Editing a minibinder against alkylmercury lyase

The target is alkylmercury lyase from Actinomycetes.

Target sequence: MRVEMLIVPDCPNGPVLKERLELVLAGRTDVELAEHVVEGQAEAERRGMHGSPTLLVDGRDPFAEPDAPATVSCRLYRSADGRIGGAPSMEELRRVLGIPGTGTGGADRAAGRAG

Starting binder sequence: MKAFEFLKLLNKKFKKGEITAEQFLEELLKGKKEGIVKSAKDLEDYYKKPPPEGDVNFEQVKRYFENN

In silico complex, binder last:
């Protein structure tokens, strides 16, 4: 599986997505992760950047809205619970990447721990 | 304050990481209620110039502004 992150330096949310991808992909050996810093509108159009950060899974943006234009702007993500953020949630990333939500990092959350 | 300067300042704060995406949208709606940003035309005028890299996406800002 090929995962690409498209970012622009002036958007603060590239690091957010990168951190979340590192957590979600921890321990996966079947994933190729690449980061591309996009420099301008022409490159955004060539790479299919729909705002920073854009995630591509096997060359497709799983969060693209219909007819989304290519752009170097910072994009907003709306999660299933209605919250607005600068990157997809951990849960949404696991879903689009085909990763179970009960992996190693989920042990504490999955347990009925006294809190 | 004029709409252009308000939007410019708001995007500058966002790009610096001083406000979150939710805070950006909250301040946009405050600007709408206070009459600083009067219509979608004010948004269009700000975004008509080549958009500065990293500004919040025009189509998403417009949609949020119009629906709230």
């Amino acid at each position: 599986m090929r995962v690409e992150m498209l970012i622009v330096p002036d958007c603060p949310n590239g690091p957010v997505l990168k951190e979340r991808l590192e957590l979600v992909l921890a321990g996966r050996t079947d994933v190729e992760l690449a980061e591309h810093v996009v420099e301008g509108q022409a490159e955004a159009e060539r790479r299919g950047m729909h705002g920073s950060p854009t995630l591509l899974v096997d060359g497709r943006d799983p969060f693209a809205e219909p007819d989304a234009p290519a752009t170097v702007s910072c994009r907003l993500y709306r999660s299933a619970d209605g919250r607005i953020g600068g990157a997809p949630s951990m849960e949404e990333l696991r879903r689009v990447l085909g990763i179970p939500g009960t992996g190693t990092g989920g042990a504490d959350r999955a347990a009925g721990r006294a809190g | 304050m004029k709409a252009f300067e308000f939007l410019k300042l708001l995007n500058k704060k966002f790009k610096k990481g001083e406000i979150t995406a939710e805070q950006f949208l909250e301040e946009l709606l405050k600007g709408k209620k206070e009459g600083i940003v009067k219509s979608a035309k004010d948004l269009e005028d700000y975004y008509k110039k080549p958009p500065p890299e990293g500004d919040v996406n025009f189509e998403q800002v417009k949609r949020y502004f119009e629906n709230n």

All structures and binding outcomes here are computed predictions, not measurements.

1. In the starting binder, Ala21 of helix 2 rests against target Gly85. What is the net effect on binding of the edit A21W? Result: A large predicted loss. The design has no reliable placement on the target, so its contacts cannot be read. Alanine can sit very close to a glycine backbone, and there is probably too little room for tryptophan. The starting binder remains the current lead.

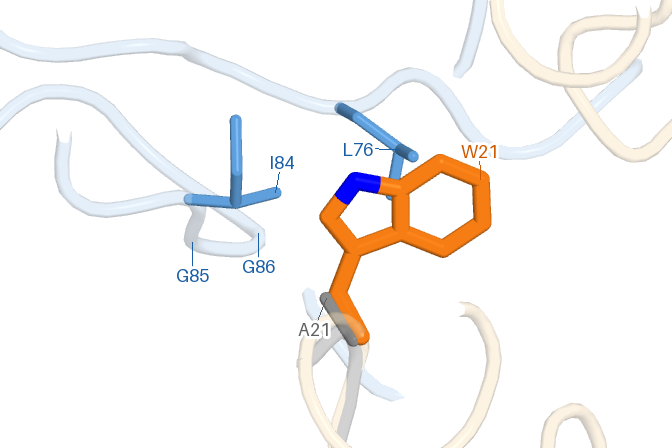
A21W overlaid on the earlier design's pose, with the old side chain gray, the new one orange, and target Leu76, Ile84, Gly85 and Gly86 blue. These views use one predicted model apiece and draw its polar contacts as dashes; a bond that most other predictions lack is treated as absent in the text.

2. Binder Asp55, in a loop, forms a backbone-to-backbone hydrogen bond with target Cys74. Can D55Q be regarded as beneficial for engaging the target? Result: Yes, it is predicted to be beneficial. Gln55 keeps that bond, while binder Gly54 loses its backbone bond to target Val72. These contacts do not explain the gain, though removing a negative charge from a loop near target Asp10 may help. This design becomes the current lead.

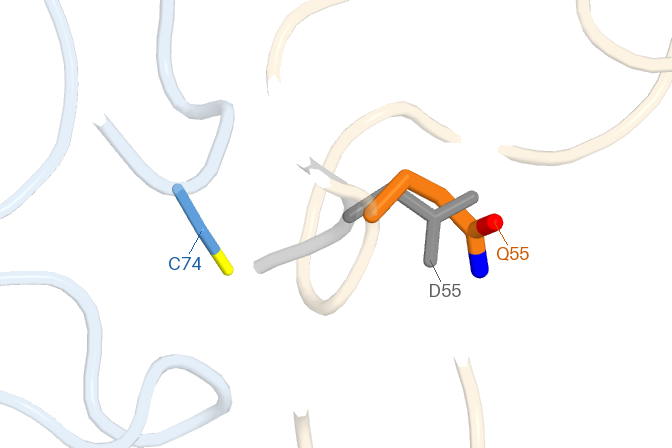
D55Q, shown with target Cys74.

3. Binder Glu59, in helix 4, has no consistent contact with the target. Is binding lower or higher after E59Y? Result: Lower, as modelled. Tyr59 meets target Pro69 and binder Gln60 gains a hydrogen bond to target Glu65, but binder Asn57 loses its bond to target Ser73. The new contacts may come at the expense of the binder loop's fit. The edit is dropped.

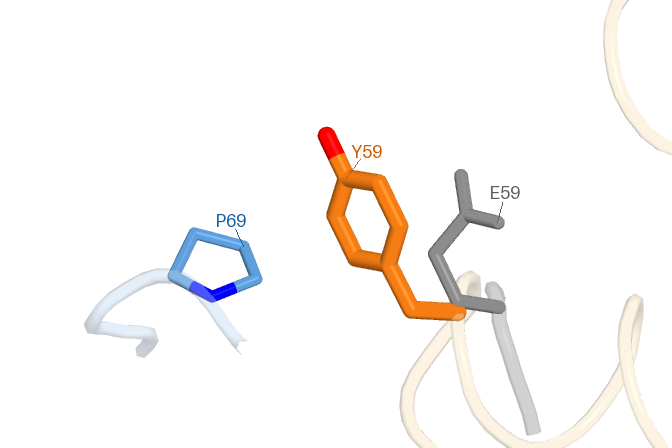
E59Y, shown with target Pro69.

4. Binder Phe14, in helix 1, lies against target Pro12 and Cys74, and binder Gln55 pairs its backbone with the same cysteine. Imagine a design that differs from the current lead only by F14Y/Q55M. How would its affinity compare? Result: Lower predicted affinity. Both positions keep their contacts and Tyr14 adds a hydrogen bond to target Asn13, but binder Glu53 loses touch with target Val8 and Asp10. The added bond may not repay that loss. Neither edit can be blamed alone, and neither is kept.

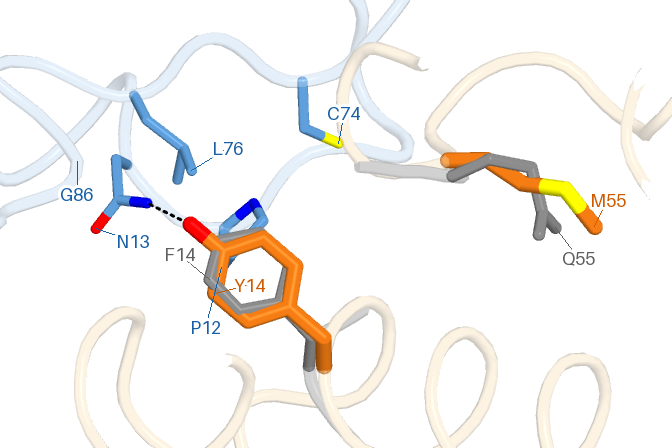
F14Y/Q55M, shown with target Pro12, Asn13, Cys74, Leu76 and Gly86.

5. Binder Val56, in the loop, makes a hydrophobic contact with target Leu76. What is the net effect on binding when the current lead takes V56P? Result: A large computed loss. Pro56 gives up that contact and only grazes target Ser73 and Cys74. Proline restricts the backbone, so it probably distorts a stretch that must lie closely along the target. Valine stays.

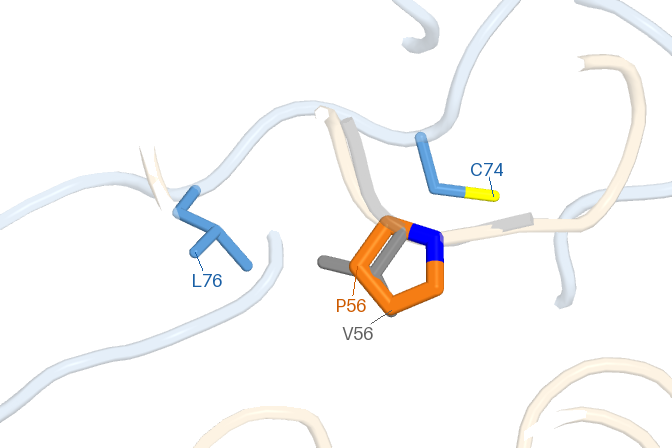
V56P, shown with target Cys74 and Leu76.

6. In the current lead, Ala21 touches target Ile84 and Gly85. Can A21E be regarded as beneficial? Result: No, it is predicted to be detrimental. Glu21 hydrogen-bonds to target Asn13 and contacts target Leu76, Gly85 and Gly86. The cost of fitting a longer, charged side chain into this snug, largely nonpolar spot probably outweighs the new bond. Alanine stays.

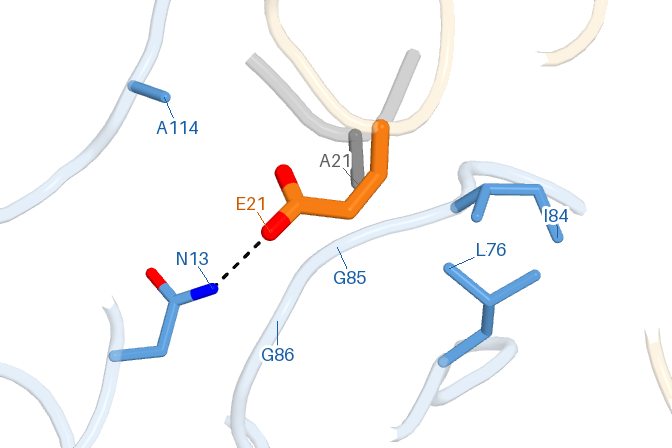
A21E, shown with target Asn13, Leu76, Ile84, Gly85, Gly86 and Ala114.

7. Binder Gly54, in the loop, brushes target Asp10, Cys11 and Cys74. Is binding lower or higher after G54S? Result: Much lower, by prediction. Ser54 makes only faint contact with target Val72 and Cys74. Binder Phe14 also loses target Pro12, and binder Glu53 loses target Asp10. Glycine allows backbone angles that other residues resist, and the loop may need that freedom. The edit is dropped.

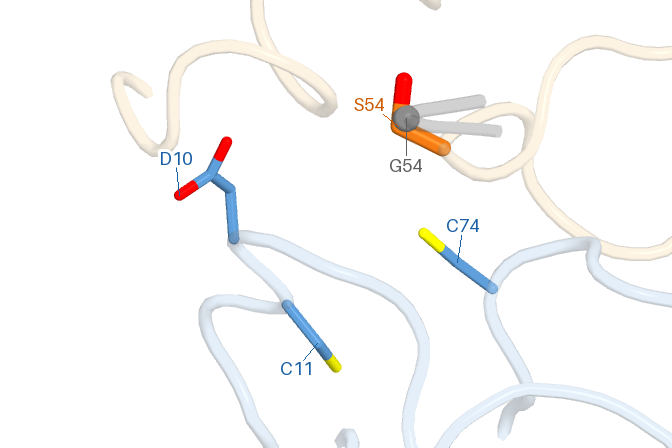
G54S, shown with target Asp10, Cys11 and Cys74.

8. Binder Gly17, in the loop after helix 1, just reaches target Pro12, while binder Glu59 has no lasting target contact. Imagine the current lead with only G17R/E59Y added. How would its affinity compare? Result: Predicted affinity is roughly unchanged. Arg17 lies against target Pro12. Tyr59 contacts target Glu65, Asp67, Ala68 and Pro69 and hydrogen-bonds to the backbone of target Pro66. Other contacts come and go: binder Asn57 gains a bond to the backbone of target His50, for example, while binder Phe14 and Lys15 lose target Pro12 and Asp10 respectively. Gains and losses may cancel, and the current lead is retained.

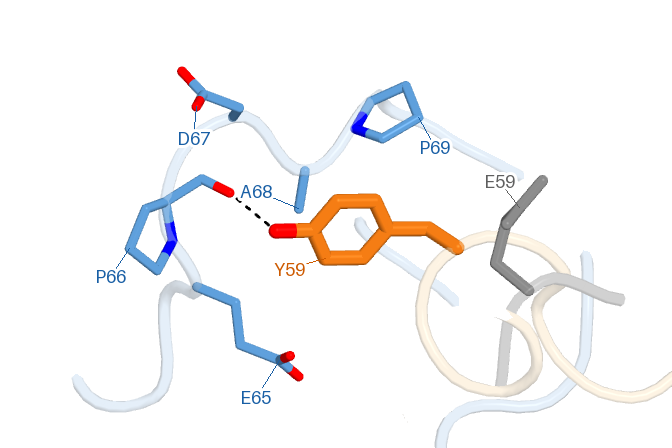
E59Y, shown with target Glu65, Pro66, Asp67, Ala68 and Pro69.

9. Binder Ala21 sits against target Ile84 and Gly85. What is the net effect on binding of A21K? Result: A large predicted loss. No dependable bound arrangement emerges, and the edit is dropped. Aromatic, acidic and basic replacements have all fared worse than alanine, which suggests that the shared problem is size.

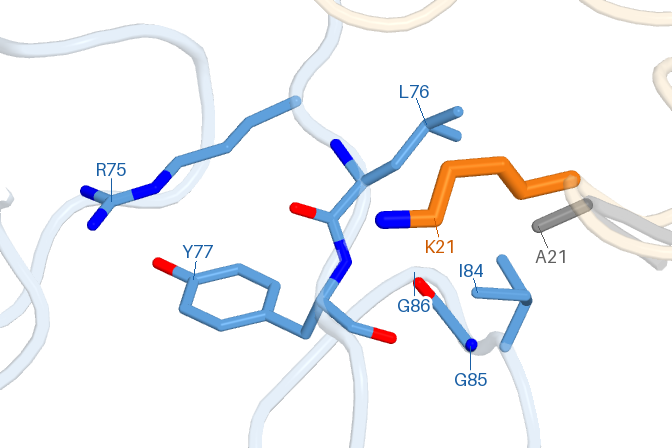
A21K overlaid on the earlier design's pose, with target Arg75, Leu76, Tyr77, Ile84, Gly85 and Gly86.

10. Binder Leu25, in helix 2, rests on target Leu76 and Ile84. Binder Gln60, in helix 4, touches target Leu76 and hydrogen-bonds to its backbone. Can L25W/Q60D be regarded as beneficial? Result: No, it is modelled as strongly detrimental. Trp25 retains only Ile84, while Asp60 keeps the glutamine's contacts. Binder Tyr64 now meets target Leu76, Arg78 and Ile84, and binder Glu53 loses target Val72. The packing around Leu76 may be rearranged unfavorably, but either edit could be responsible. Both are dropped.

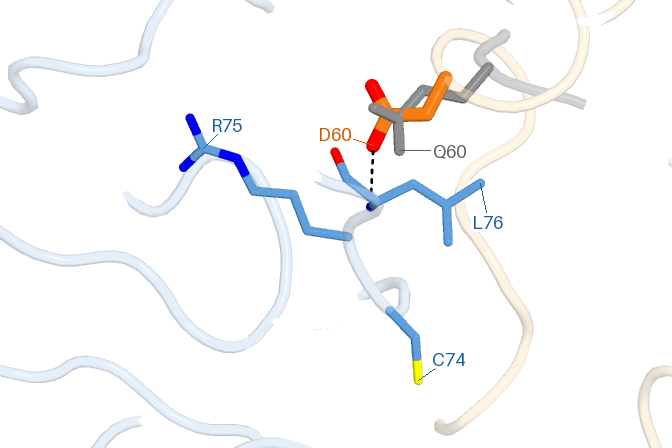
Q60D, shown with target Cys74, Arg75 and Leu76.

11. In the current lead, Gln60 lies against target Leu76 and bonds to its backbone. Is binding lower or higher after Q60W? Result: Predicted binding is far lower. The design cannot be placed on the target with confidence. A bulky indole ring probably cannot reproduce the fit and hydrogen bond of glutamine's slender amide. Glutamine stays.

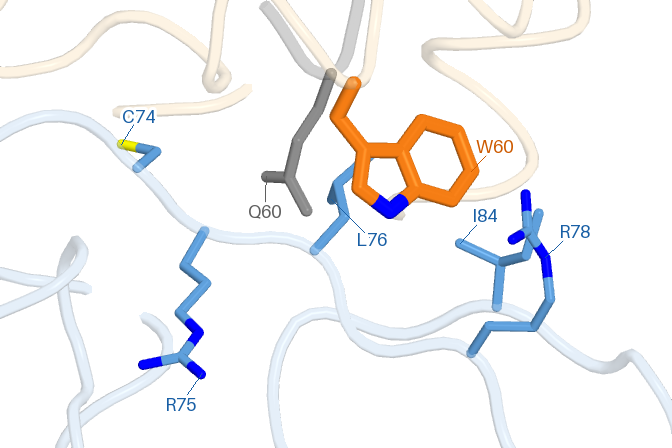
Q60W, shown with target Cys74, Arg75, Leu76, Arg78 and Ile84.

12. Binder Phe4, in helix 1, makes no regular target contact, and binder Gly17 only skims target Pro12. Imagine a design that differs from the current lead only by F4Y/G17R. How would its affinity compare? Result: Higher predicted affinity. Arg17 settles against target Pro12, Tyr4 still has no consistent contact, and binder Glu22 gains a hydrogen bond to the backbone of target Ile84. Arginine's long side chain plausibly covers the proline ring as glycine cannot, but an indirect contribution from Tyr4 is also possible. This design becomes the current lead, carrying both edits along with D55Q.

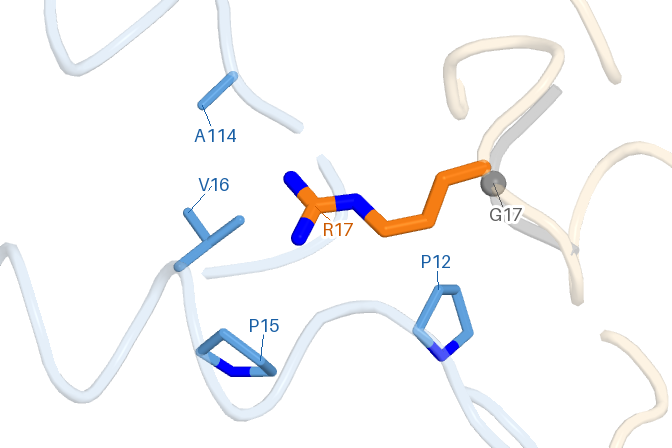
G17R, shown with target Pro12, Pro15, Val16 and Ala114.

13. Binder Glu22, in helix 2, forms a salt bridge with target Arg83, touches target Ile84 and bonds to its backbone. Binder Val56 contacts target Leu76. What is the net effect on binding of E22W/V56I? Result: A large computed loss. Trp22 touches Ile84 without the polar interactions, and Ile56 still meets Leu76. Binder Ala21 loses target Ile84 and Gly85, and binder Lys15 loses target Asp10. Extra bulk at either position may lift the binder away from the surface. Neither edit is kept.

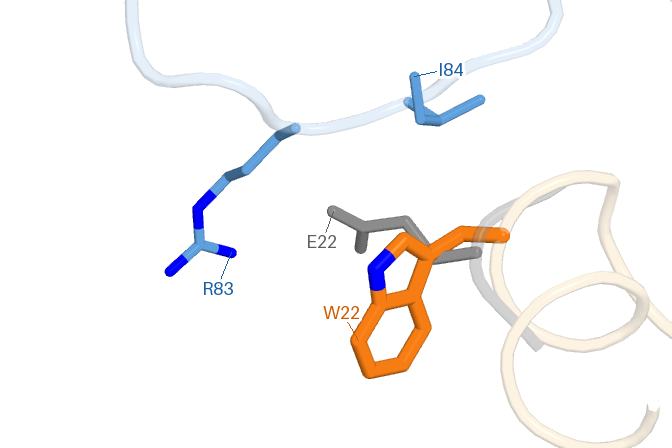
E22W, shown with target Arg83 and Ile84.

14. In the current lead, Glu22 has its salt bridge to target Arg83 and its contact and hydrogen bond with target Ile84. Can E22N be regarded as beneficial? Result: Yes, the prediction is favorable. Asn22 gives up the polar interactions and only brushes Ile84, so the contacts do not explain the gain. An exposed salt bridge is often worth little, and a short neutral side chain may be easier to accommodate here. This design becomes the current lead.

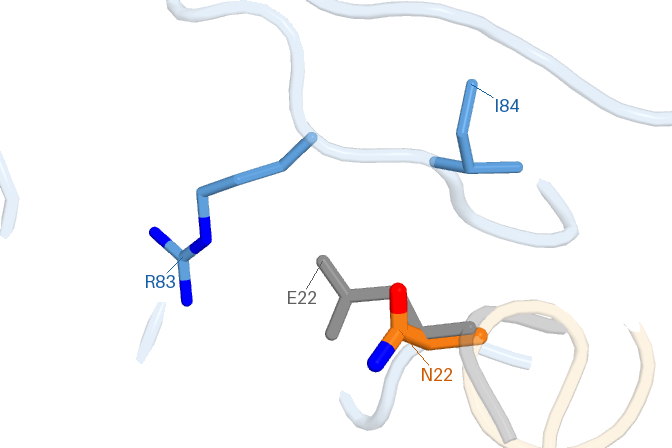
E22N, shown with target Arg83 and Ile84.

15. Binder Phe14 covers target Pro12 and Cys74, and binder Leu25 covers target Leu76 and Ile84. Is binding lower or higher after F14G/L25Y? Result: Much lower, as modelled. The predicted complex is too uncertain to show contacts. Glycine removes the aromatic ring and may weaken helix 1, while tyrosine brings a larger, more polar group to a hydrophobic patch. Either could account for the loss, and both edits are dropped.

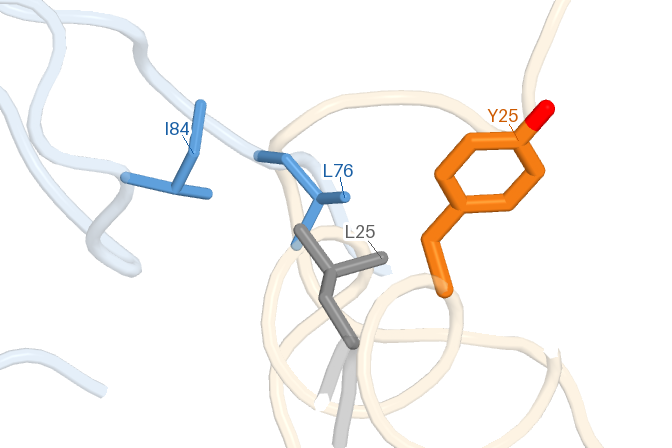
L25Y overlaid on the earlier design's pose, with target Leu76 and Ile84.

16. Binder Val56 still lies against target Leu76 now that F4Y/G17R/E22N are in place. Imagine this current lead altered only by V56P. How would its affinity compare? Result: Far lower predicted affinity. This time the design finds no reliable position on the target. The agreement with design 5 suggests that proline is a poor fit for the loop in either background. Valine stays.

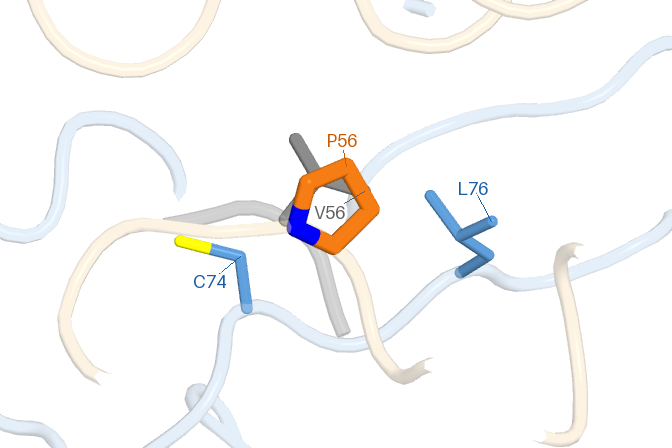
V56P, shown with target Cys74 and Leu76.

17. Binder Lys15, in helix 1, touches target Asp10, and binder Arg63, in helix 4, forms a salt bridge with target Glu65. What is the net effect on binding of K15F/R63L? Result: A large predicted loss. No trustworthy model of the complex results. Each edit replaces a positive charge beside an acidic target residue with a hydrophobic group, which probably spoils the charge match, though their separate effects are unknown. Neither is kept.

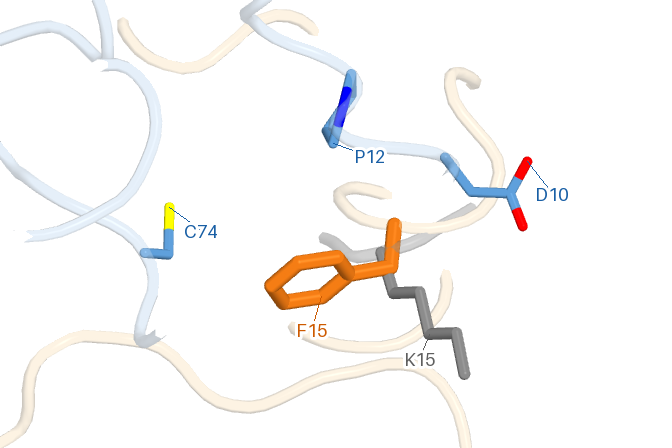
K15F, shown with target Asp10, Pro12 and Cys74.

The best overall is design 14, which carries F4Y/G17R/E22N/D55Q and is predicted to bind far better than the starting binder.

Final binder sequence: MKAYEFLKLLNKKFKKREITANQFLEELLKGKKEGIVKSAKDLEDYYKKPPPEGQVNFEQVKRYFENN

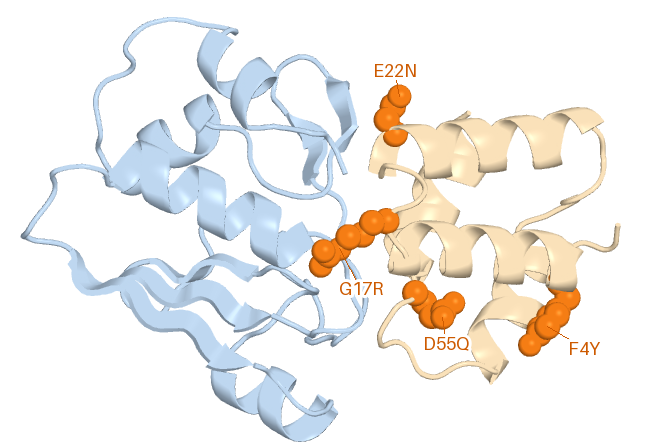
The whole final complex, with the target pale blue, the binder pale orange and the side chains of F4Y/G17R/E22N/D55Q as orange spheres.

Against this target, the predictions favor a binder loop that follows target residues 72 to 76. Binder Gln55 and Asn57 pair their backbones with target Cys74, and Asn57 also bonds to target Ser73. In that loop, glycine is preferred to serine at 54, glutamine to aspartate at 55, and valine to proline at 56.

Around the loop, they favor closely fitting nonpolar side chains: binder Phe14 on target Pro12 and Cys74, binder Leu25 on target Leu76 and Ile84, and the binder's small Ala21 against target Gly85. They also favor a slender hydrogen-bonding residue at binder position 60, a short neutral one at 22, and positive charges at 15 and 63 facing target Asp10 and Glu65. Binder Arg17 on target Pro12 is favored together with binder Tyr4. The evidence for binder positions 4, 14, 15, 17, 25 and 63 comes only from paired edits and is less certain.

The predictions argue against enlarging binder Ala21, stiffening the loop with proline, or placing tryptophan at binder position 60, and possibly at 22 or 25. They also discourage adding a contact at the cost of existing ones, as tyrosine at binder position 59 does.